Interviewer: An arginine sits at the end of a helix in our target, an addiction module antidote protein of the HigA family from Verrucomicrobiae. We approach it with an antibody Fv.

The target sequence is: MNLKTNPAAGLIHDELEARGIAASRAAEGMHIPRSRLSDIFGGRKGVSVDTALRIERYLGISASLLMRLQADFDLSKATREKGAELKRTIKPLTV

The starting design is: VH: EVQLQQSGAEIVRSGASVKLSCAASGFSSDRLYIHWVKQRPEQGLEWIGWIALFNGMTAYAPKFQGKATMTADTSSNTAYLQLSRLTSEDTAVYFCNGRQLIGGGILIDYWGQGTTLTVSS VL: DVLMTQTPLSLPVSLGDQASISCRSSQSLLDDEGNTFLEWYLQKPGQSPKLLIYKASNRYSGVPDRFSGSGSGTDFTLKISRVEAEDLGVYYCFQTYDGRFTFGGGTKLEIK

Structure prediction before any mutation:
Amino acid sequence: MNLKTNPAAGLIHDELEARGIAASRAAEGMHIPRSRLSDIFGGRKGVSVDTALRIERYLGISASLLMRLQADFDLSKATREKGAELKRTIKPLTV
Amino acid sequence: EVQLQQSGAEIVRSGASVKLSCAASGFSSDRLYIHWVKQRPEQGLEWIGWIALFNGMTAYAPKFQGKATMTADTSSNTAYLQLSRLTSEDTAVYFCNGRQLIGGGILIDYWGQGTTLTVSS
Amino acid sequence: DVLMTQTPLSLPVSLGDQASISCRSSQSLLDDEGNTFLEWYLQKPGQSPKLLIYKASNRYSGVPDRFSGSGSGTDFTLKISRVEAEDLGVYYCFQTYDGRFTFGGGTKLEIK
Repeated sequence: MNLKTNPAAGLIHDELEARGIAASRAAEGMHIPRSRLSDIFGGRKGVSVDTALRIERYLGISASLLMRLQADFDLSKATREKGAELKRTIKPLTV
Repeated sequence: EVQLQQSGAEIVRSGASVKLSCAASGFSSDRLYIHWVKQRPEQGLEWIGWIALFNGMTAYAPKFQGKATMTADTSSNTAYLQLSRLTSEDTAVYFCNGRQLIGGGILIDYWGQGTTLTVSS
Repeated sequence: DVLMTQTPLSLPVSLGDQASISCRSSQSLLDDEGNTFLEWYLQKPGQSPKLLIYKASNRYSGVPDRFSGSGSGTDFTLKISRVEAEDLGVYYCFQTYDGRFTFGGGTKLEIK
């Protein structure tokens, strides 16, 4: 799995655009700083559980789906950054 | 392949209600928005509202609040538009428009064939 | 409410001409991310509308490159570099900003 951008962030952005909702209005409606949404869209932050729950309330997007997409991204990034070292240092169990 | 199949033409008495349907198939994602659009004879387009087919959330143009009710059946992937207390002003073609966005662009923008509603006195 | 004003109401042309259609919004359609929530549709006689342009300047899939959109903020233009018979019909601008969607009144492109 090689995810270069966060699919959770992409989904949130696409759903706001589909509804015509500006990021600033959405941040106000979810009671979060505007900087949080811009950081998520810019790739500087992931989607936290708290933010996923607020998005579910505001947009009706499953928080579970958002957290799964976020986990896929975190796993892809960690594999790129740590994968070779883990492969060198941890051997598959042989039974 | 993408399809939006709208219900057939209706002739309905003034004061009654009608329910129009728009059945979606062939879309690659279940994140489909259905917009309803009214066009009176020889007139322009009017946006009624959208419904998110995957969770039933809606938004309405102010002019149509109280006139129009949008619902969805997720098991049949069908959107419905109910119009109440019909008058001659409701005589129009009603389109459904299916939209899906991905990556900041429009992946799908597809229109049903339209349903002609005639309100008789 | 976002009012969308289209000019002209009717645009007579000869085939092969360039055509230019204007749309003005009562408020800016530009967000802080640089996105402009303006679309163009063509409705040919007896047909459903078809999307031509989204986000002011992006051609939708399958739309010929003789169609181009421009503008930002409140003033928008659709240009057709060489009008063909299949381009005749009514053109609508459509704003999708602020959760309330609004069509312009339409511009009829027709033969002189």

What surrounds that arginine?

Designer: R19 meets VH Y33, VH W50 and VL F101. Its helix also carries D14, E15, E17 and A18, and G20 follows in a loop. Numbering runs sequentially along each chain, and residues without VH or VL are the target's. All structures and binding effects here are model predictions, which experiments might not bear out.

Interviewer: Take G to L at position 99 of VL. What does the glycine do?

Designer: Its backbone hydrogen-bonds to that of G20. With leucine, predicted binding is greatly reduced, and the complex cannot be placed reliably. Such a close approach may need glycine's small size or flexibility.

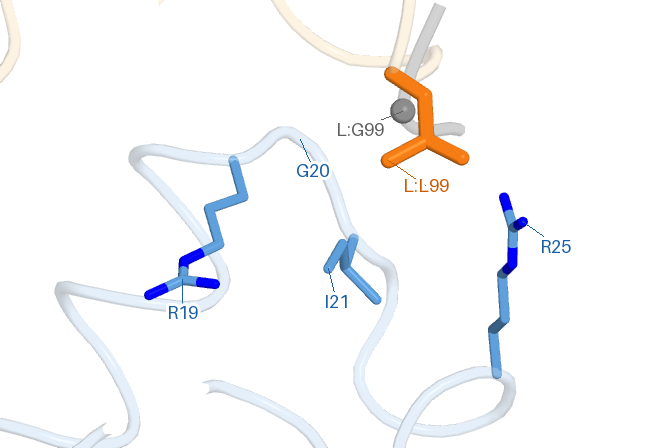
G to L at VL position 99 near R19, G20, I21 and R25, with the old side chain gray, the new one orange and target residues blue. Here and below, any dashes link polar atoms that lie close in one sampled model; the discussion ignores those that don't recur across predictions.

Interviewer: What about Y to F at position 97 of VL?

Designer: The tyrosine rests against A22. Predicted binding is essentially unchanged. Phenylalanine only grazes G20, so the hydroxyl and the A22 contact both seem dispensable.

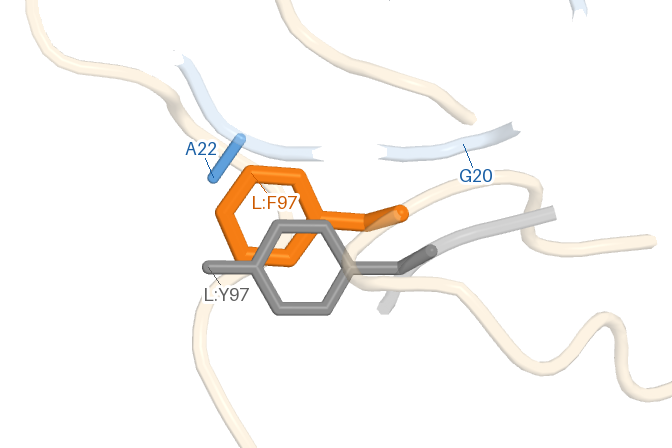
Y to F at VL position 97, beside G20 and A22.

Interviewer: And G to Y at position 104 of VH?

Designer: This glycine makes a backbone hydrogen bond to D14. Computed binding holds about level. Tyrosine keeps that bond and lies against G10 and H13, while VH M57 reaches R19, but the added contact brings no evident benefit.

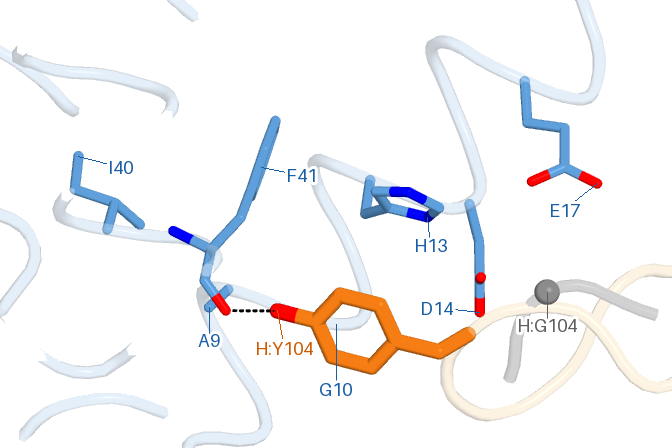
G to Y at VH position 104, with G10, H13 and D14 among the surrounding residues.

Interviewer: How does M to Q at position 57 of VH fare?

Designer: The methionine leans on L59. The variant outperforms the start in silico and becomes the baseline, the design that further swaps build on. Glutamine hydrogen-bonds to R19, suggesting that an amide suits this spot beside a charged group better than a nonpolar chain.

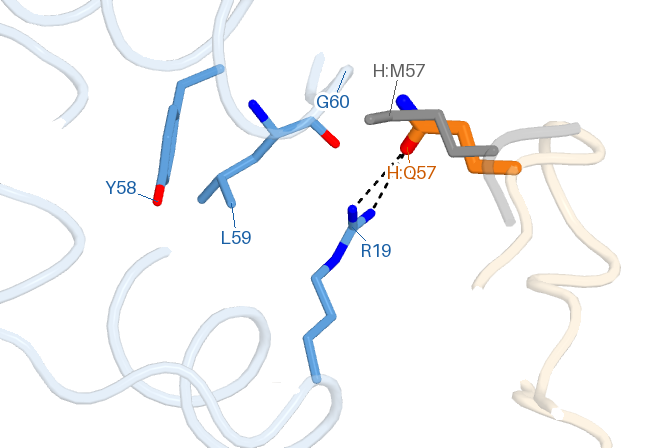
M to Q at VH position 57, with R19, Y58, L59 and G60.

Interviewer: Next comes L to V at position 101 of VH.

Designer: Leucine lies along the helix at D14, E17 and A18. Predicted affinity increases, and valine joins the baseline. It touches the same residues, while VH R31 settles against E15 and VH Q57 bonds to the Y58 backbone. A side chain that branches near the backbone may seat the loop better.

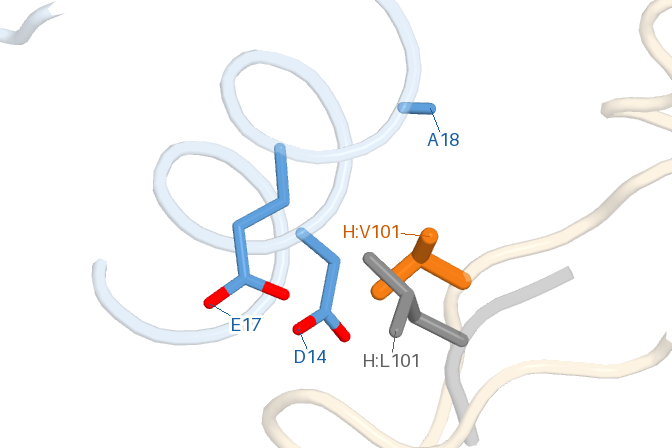
L to V at VH position 101, facing D14, E17 and A18.

Interviewer: Does D to S at position 109 of VH matter?

Designer: The aspartate has no lasting contact with the target, and predicted affinity stays about the same. Serine makes none either, so this position appears to lie outside the interface.

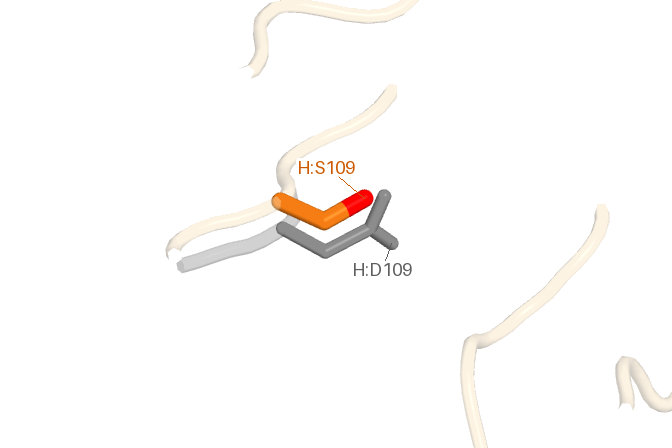
D to S at VH position 109, with no target residue near enough to draw.

Interviewer: What happens with D to E at position 98 of VL?

Designer: Aspartate forms a salt bridge with R25, and its backbone bonds to R25 and to the G20 backbone. Computed binding hardly moves. Glutamate retains only the G20 bond, so the R25 contacts seem replaceable here, at least while the charge remains.

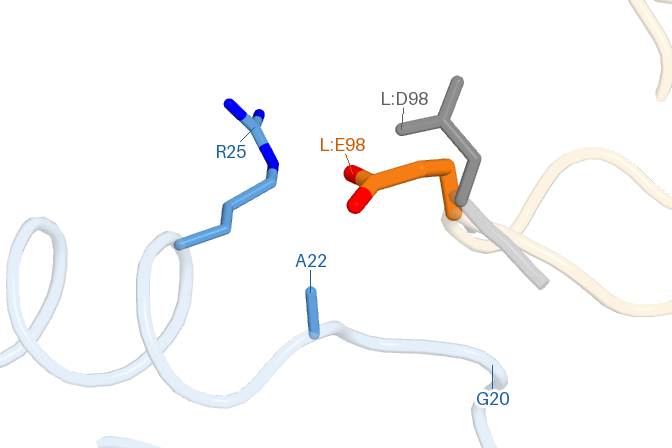
D to E at VL position 98, near G20, A22 and R25.

Interviewer: Back at position 101 of VH, what about V to I?

Designer: Valine covers D14, E17 and A18. Predicted binding is effectively unchanged, so valine stays. Isoleucine meets the same residues and shares valine's early branch, which may matter more than its extra carbon.

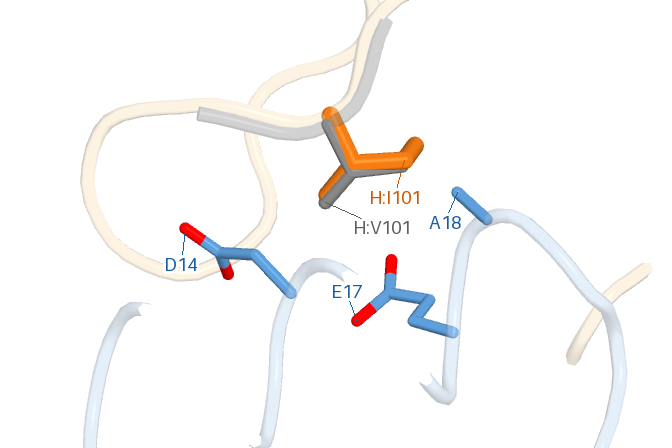
V to I at VH position 101, against D14, E17 and A18.

Interviewer: Now a pair: Y to W at position 33 of VH, and Y to Q at position 97 of VL.

Designer: VH Y33 nestles against E15, A18 and R19, hydrogen-bonding to E15 and R19, while VL Y97 touches A22. This design is a far poorer predicted binder. No dependable arrangement of the complex emerges. Tryptophan may crowd the helix, but the trial cannot separate the swaps.

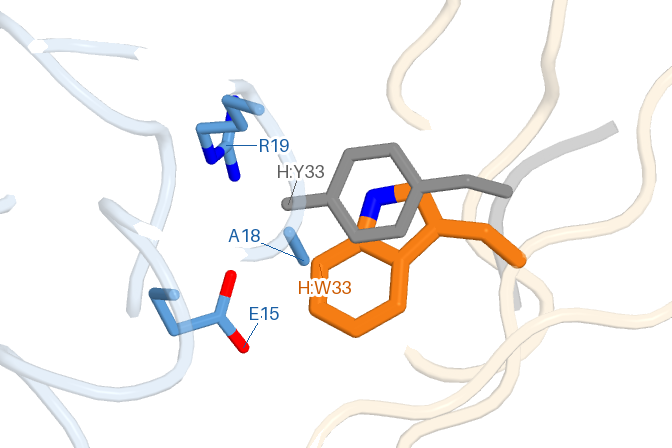
Y to W at VH position 33, with E15, A18 and R19.

Interviewer: And N to H at position 55 of VH?

Designer: Asparagine hydrogen-bonds to the L59 backbone. Computed binding goes down. Histidine keeps that bond, adds one to R19 and touches G60, though VH R31 loses its packing against E15. The local contacts don't explain the decline; perhaps the ring nudges the antibody out of its fit.

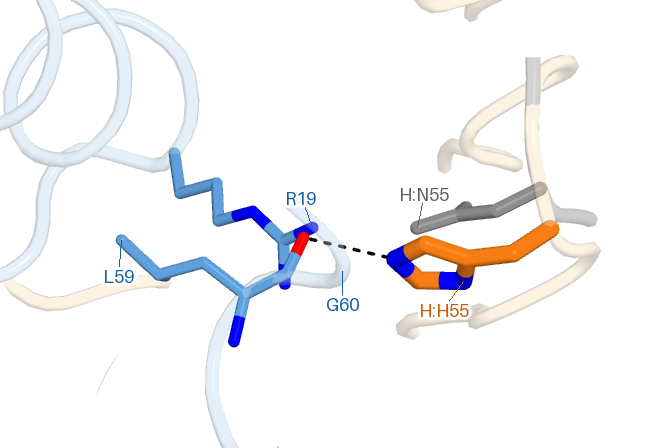
N to H at VH position 55, beside R19, L59 and G60.

Interviewer: What does V to P at position 101 of VH do?

Designer: It replaces the valine spanning D14, E17 and A18, and predicted affinity decreases. Proline misses E17. The backbones of VH G104 and VH G105 let go of D14, and VL D98 loses its bond to G20. Proline's rigid ring probably reshapes the loop.

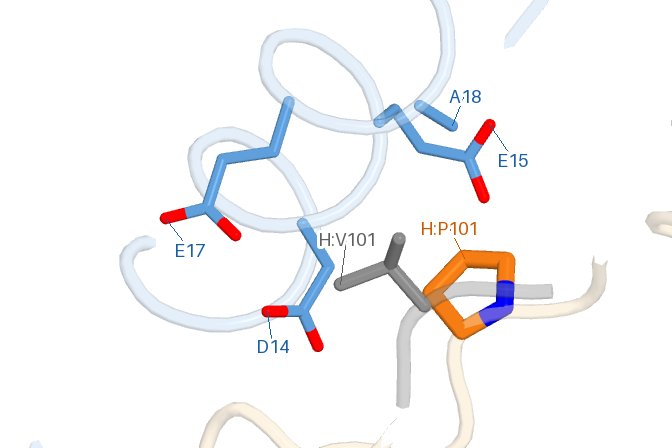
V to P at VH position 101, near D14, E15, E17 and A18.

Interviewer: How about E to Q at position 33 of VL?

Designer: In this baseline the glutamate only brushes H13 and F41. Predicted binding stays much as it is. Glutamine is just as peripheral, so the charge seems to count for little.

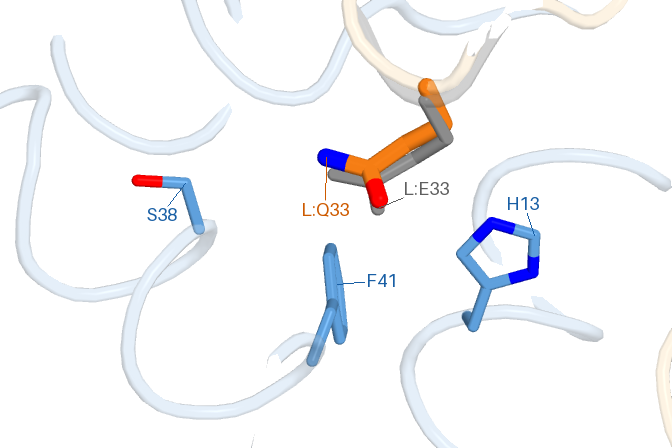
E to Q at VL position 33, with H13, S38 and F41.

Interviewer: Take Y to F at position 33 of VH together with Y to D at position 97 of VL.

Designer: VH Y33 has its hydrogen bonds to E15 and R19 and its ring against the helix, and VL Y97 sits by A22. The pair gives a better predicted binder, and both swaps enter the baseline. VH F33 lies against A18 and R19 without those bonds, and VL D97 just skims G20.

Elsewhere, VH N55 bonds to the G60 backbone, VL D32 to S24 and VL T96 to the G20 backbone, while VL D98 gives up its backbone bonds to G20 and R25. The gain may come from this resettling, and neither swap can be credited alone.

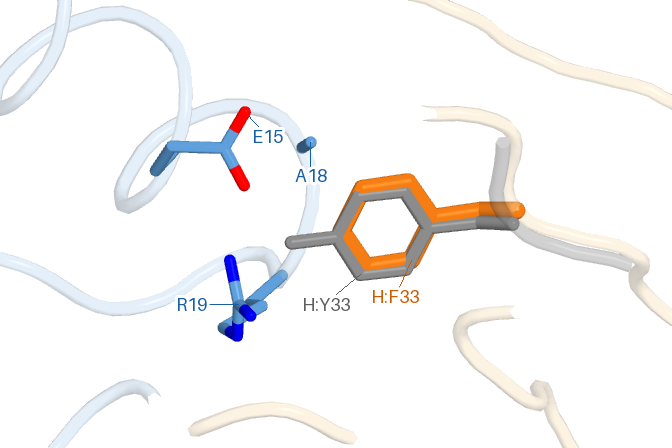
Y to F at VH position 33, facing E15, A18 and R19.

Interviewer: What about N to Y at position 55 with V to N at position 101, both in VH?

Designer: VH N55 bonds to the backbone of L59 and G60, and VH V101 covers D14, E17 and A18. The combination underperforms in silico. Tyrosine rests against G60 and I61 without those bonds, and the new asparagine touches only D14. VH R31 gains a salt bridge to D14 but leaves L11, and VH G103 and VH G104 release D14. Other new contacts with E15 and L59 apparently fail to compensate. Either swap could be responsible.

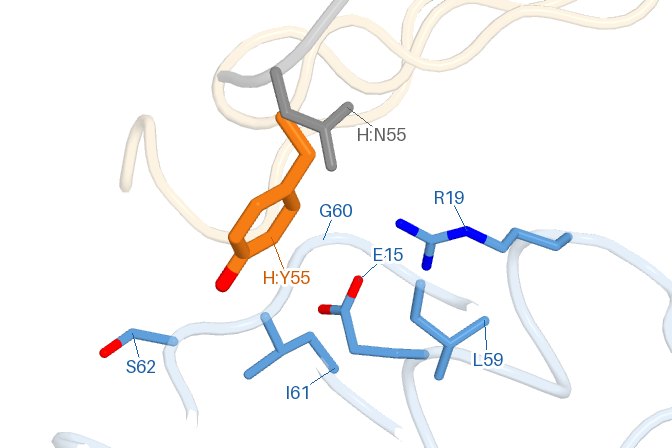
N to Y at VH position 55, with neighbors including R19, L59, G60 and I61.

Interviewer: And D to M at position 98 of VL?

Designer: Aspartate now lies against R25 and forms a salt bridge with it. Predicted binding is reduced. Methionine makes only glancing contact with G20, and VL D32 loses its bond to S24. Since glutamate is tolerated in an earlier baseline even without the bridge, negative charge near R25 may matter more than the exact pairing.

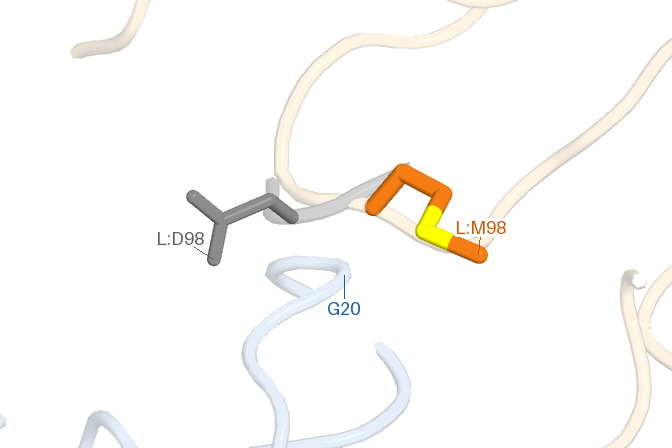
D to M at VL position 98 near G20, with the old binder overlaid on the new pose.

Interviewer: Where does F to Y at position 54 of VH lead?

Designer: Phenylalanine is at the fringe of E15, R19 and I61. Predicted affinity shows no real change. Tyrosine hydrogen-bonds to E15 and R19 and contacts I61, but those bonds may merely replace ones to water.

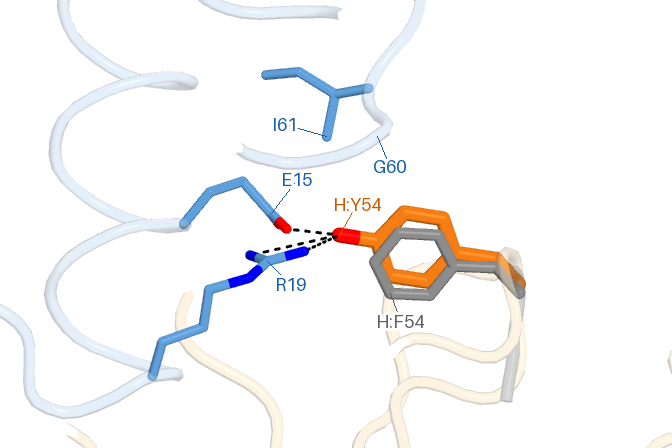
F to Y at VH position 54, among E15, R19, G60 and I61.

Interviewer: Consider F to W at position 33 plus F to V at position 54, both in VH.

Designer: VH F33 sits against A18 and R19, and VH F54 lightly touches E15, R19 and I61. Computed binding goes down sharply. The antibody moves on the target: tryptophan meets R19 and L59, bonding to the L59 backbone, and valine meets G60. Contacts appear at S62 and R57, but VH W50 leaves R19 and VH N55 loses its bonds to L59 and G60. Both trials with tryptophan here suggest it is too bulky, though neither isolates it.

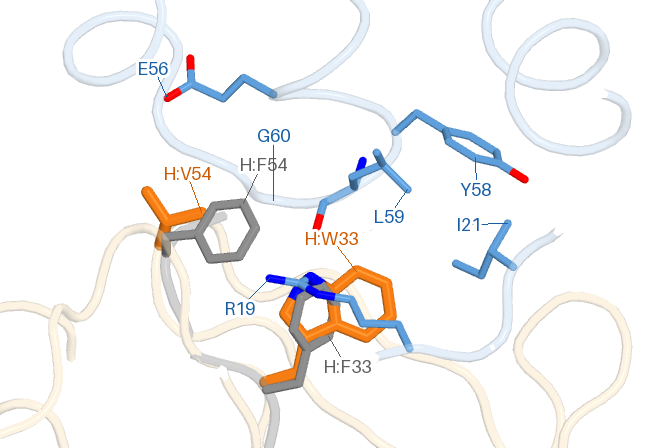
F to W at VH position 33 and F to V at VH position 54 near R19, L59 and G60, with the old binder overlaid on the new pose.

Interviewer: What about G to I at position 104 of VH with E to L at position 33 of VL?

Designer: VH G104 bonds to D14 through its backbone, and VL E33 grazes F41. The design underperforms badly in silico. Leucine settles against F41, but isoleucine makes no consistent contact, VH G105 also releases D14, and VL D32 loses its salt bridge with R34. Tyrosine is tolerated at VH position 104, so size alone is an unlikely cause. Isoleucine's branching may strain the loop, or the leucine may disturb its neighbor.

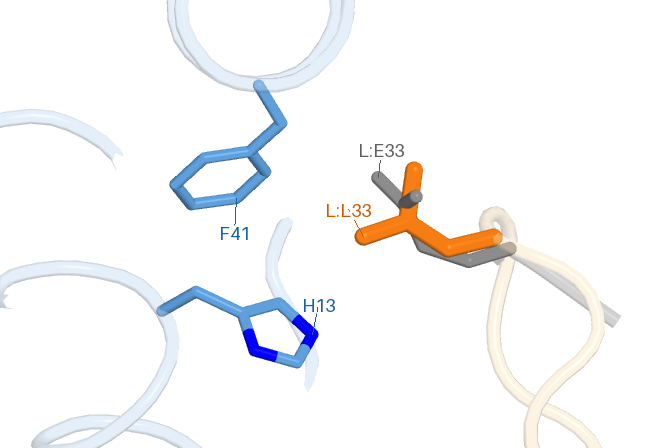
E to L at VL position 33, beside H13 and F41.

Interviewer: Which design comes out best overall?

Designer: The one carrying VH F33, VH Q57, VH V101 and VL D97. It is a far better predicted binder than the start, with a confidently modelled interface.

Its sequence is: VH: EVQLQQSGAEIVRSGASVKLSCAASGFSSDRLFIHWVKQRPEQGLEWIGWIALFNGQTAYAPKFQGKATMTADTSSNTAYLQLSRLTSEDTAVYFCNGRQVIGGGILIDYWGQGTTLTVSS VL: DVLMTQTPLSLPVSLGDQASISCRSSQSLLDDEGNTFLEWYLQKPGQSPKLLIYKASNRYSGVPDRFSGSGSGTDFTLKISRVEAEDLGVYYCFQTDDGRFTFGGGTKLEIK

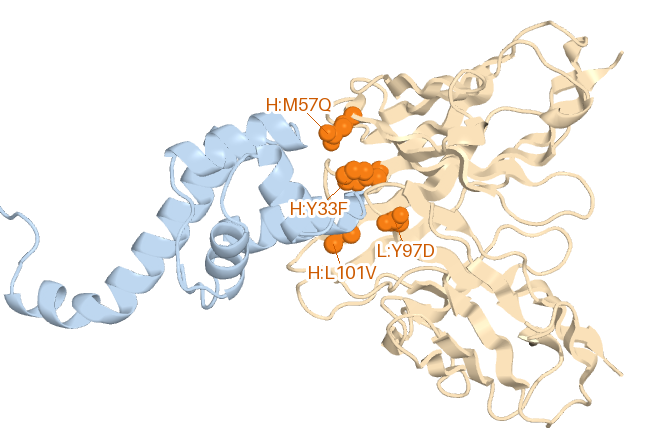
The whole final complex, with the target pale blue, the binder pale orange and side chains that differ from the start as orange spheres.

Interviewer: So what does this target want from a binder?

Designer: The predictions favor aromatic groups around R19, from VH F33, VH W50 and VL F101, with an amide at VH position 57 to hydrogen-bond to it. Along the helix, they favor valine or isoleucine at VH position 101 and a loop whose backbone grips D14, as VH positions 103 to 105 do. Asparagine at VH position 55 suits the backbone of L59 and G60, and glycine at VL position 99 suits G20. An acidic residue is preferred at VL position 98, near R25. The other charge pairs, VH R31 with E15, VL K55 with E17 and VL D32 with R34, persist but are never swapped.

The predictions disfavor leucine at VL position 99, methionine at VL position 98, proline at VH position 101 and histidine at VH position 55. From paired swaps only, they also caution against tryptophan at VH position 33 and combining isoleucine at VH position 104 with leucine at VL position 33. Extra contacts alone do not reliably improve predicted binding, especially when existing backbone hydrogen bonds are lost.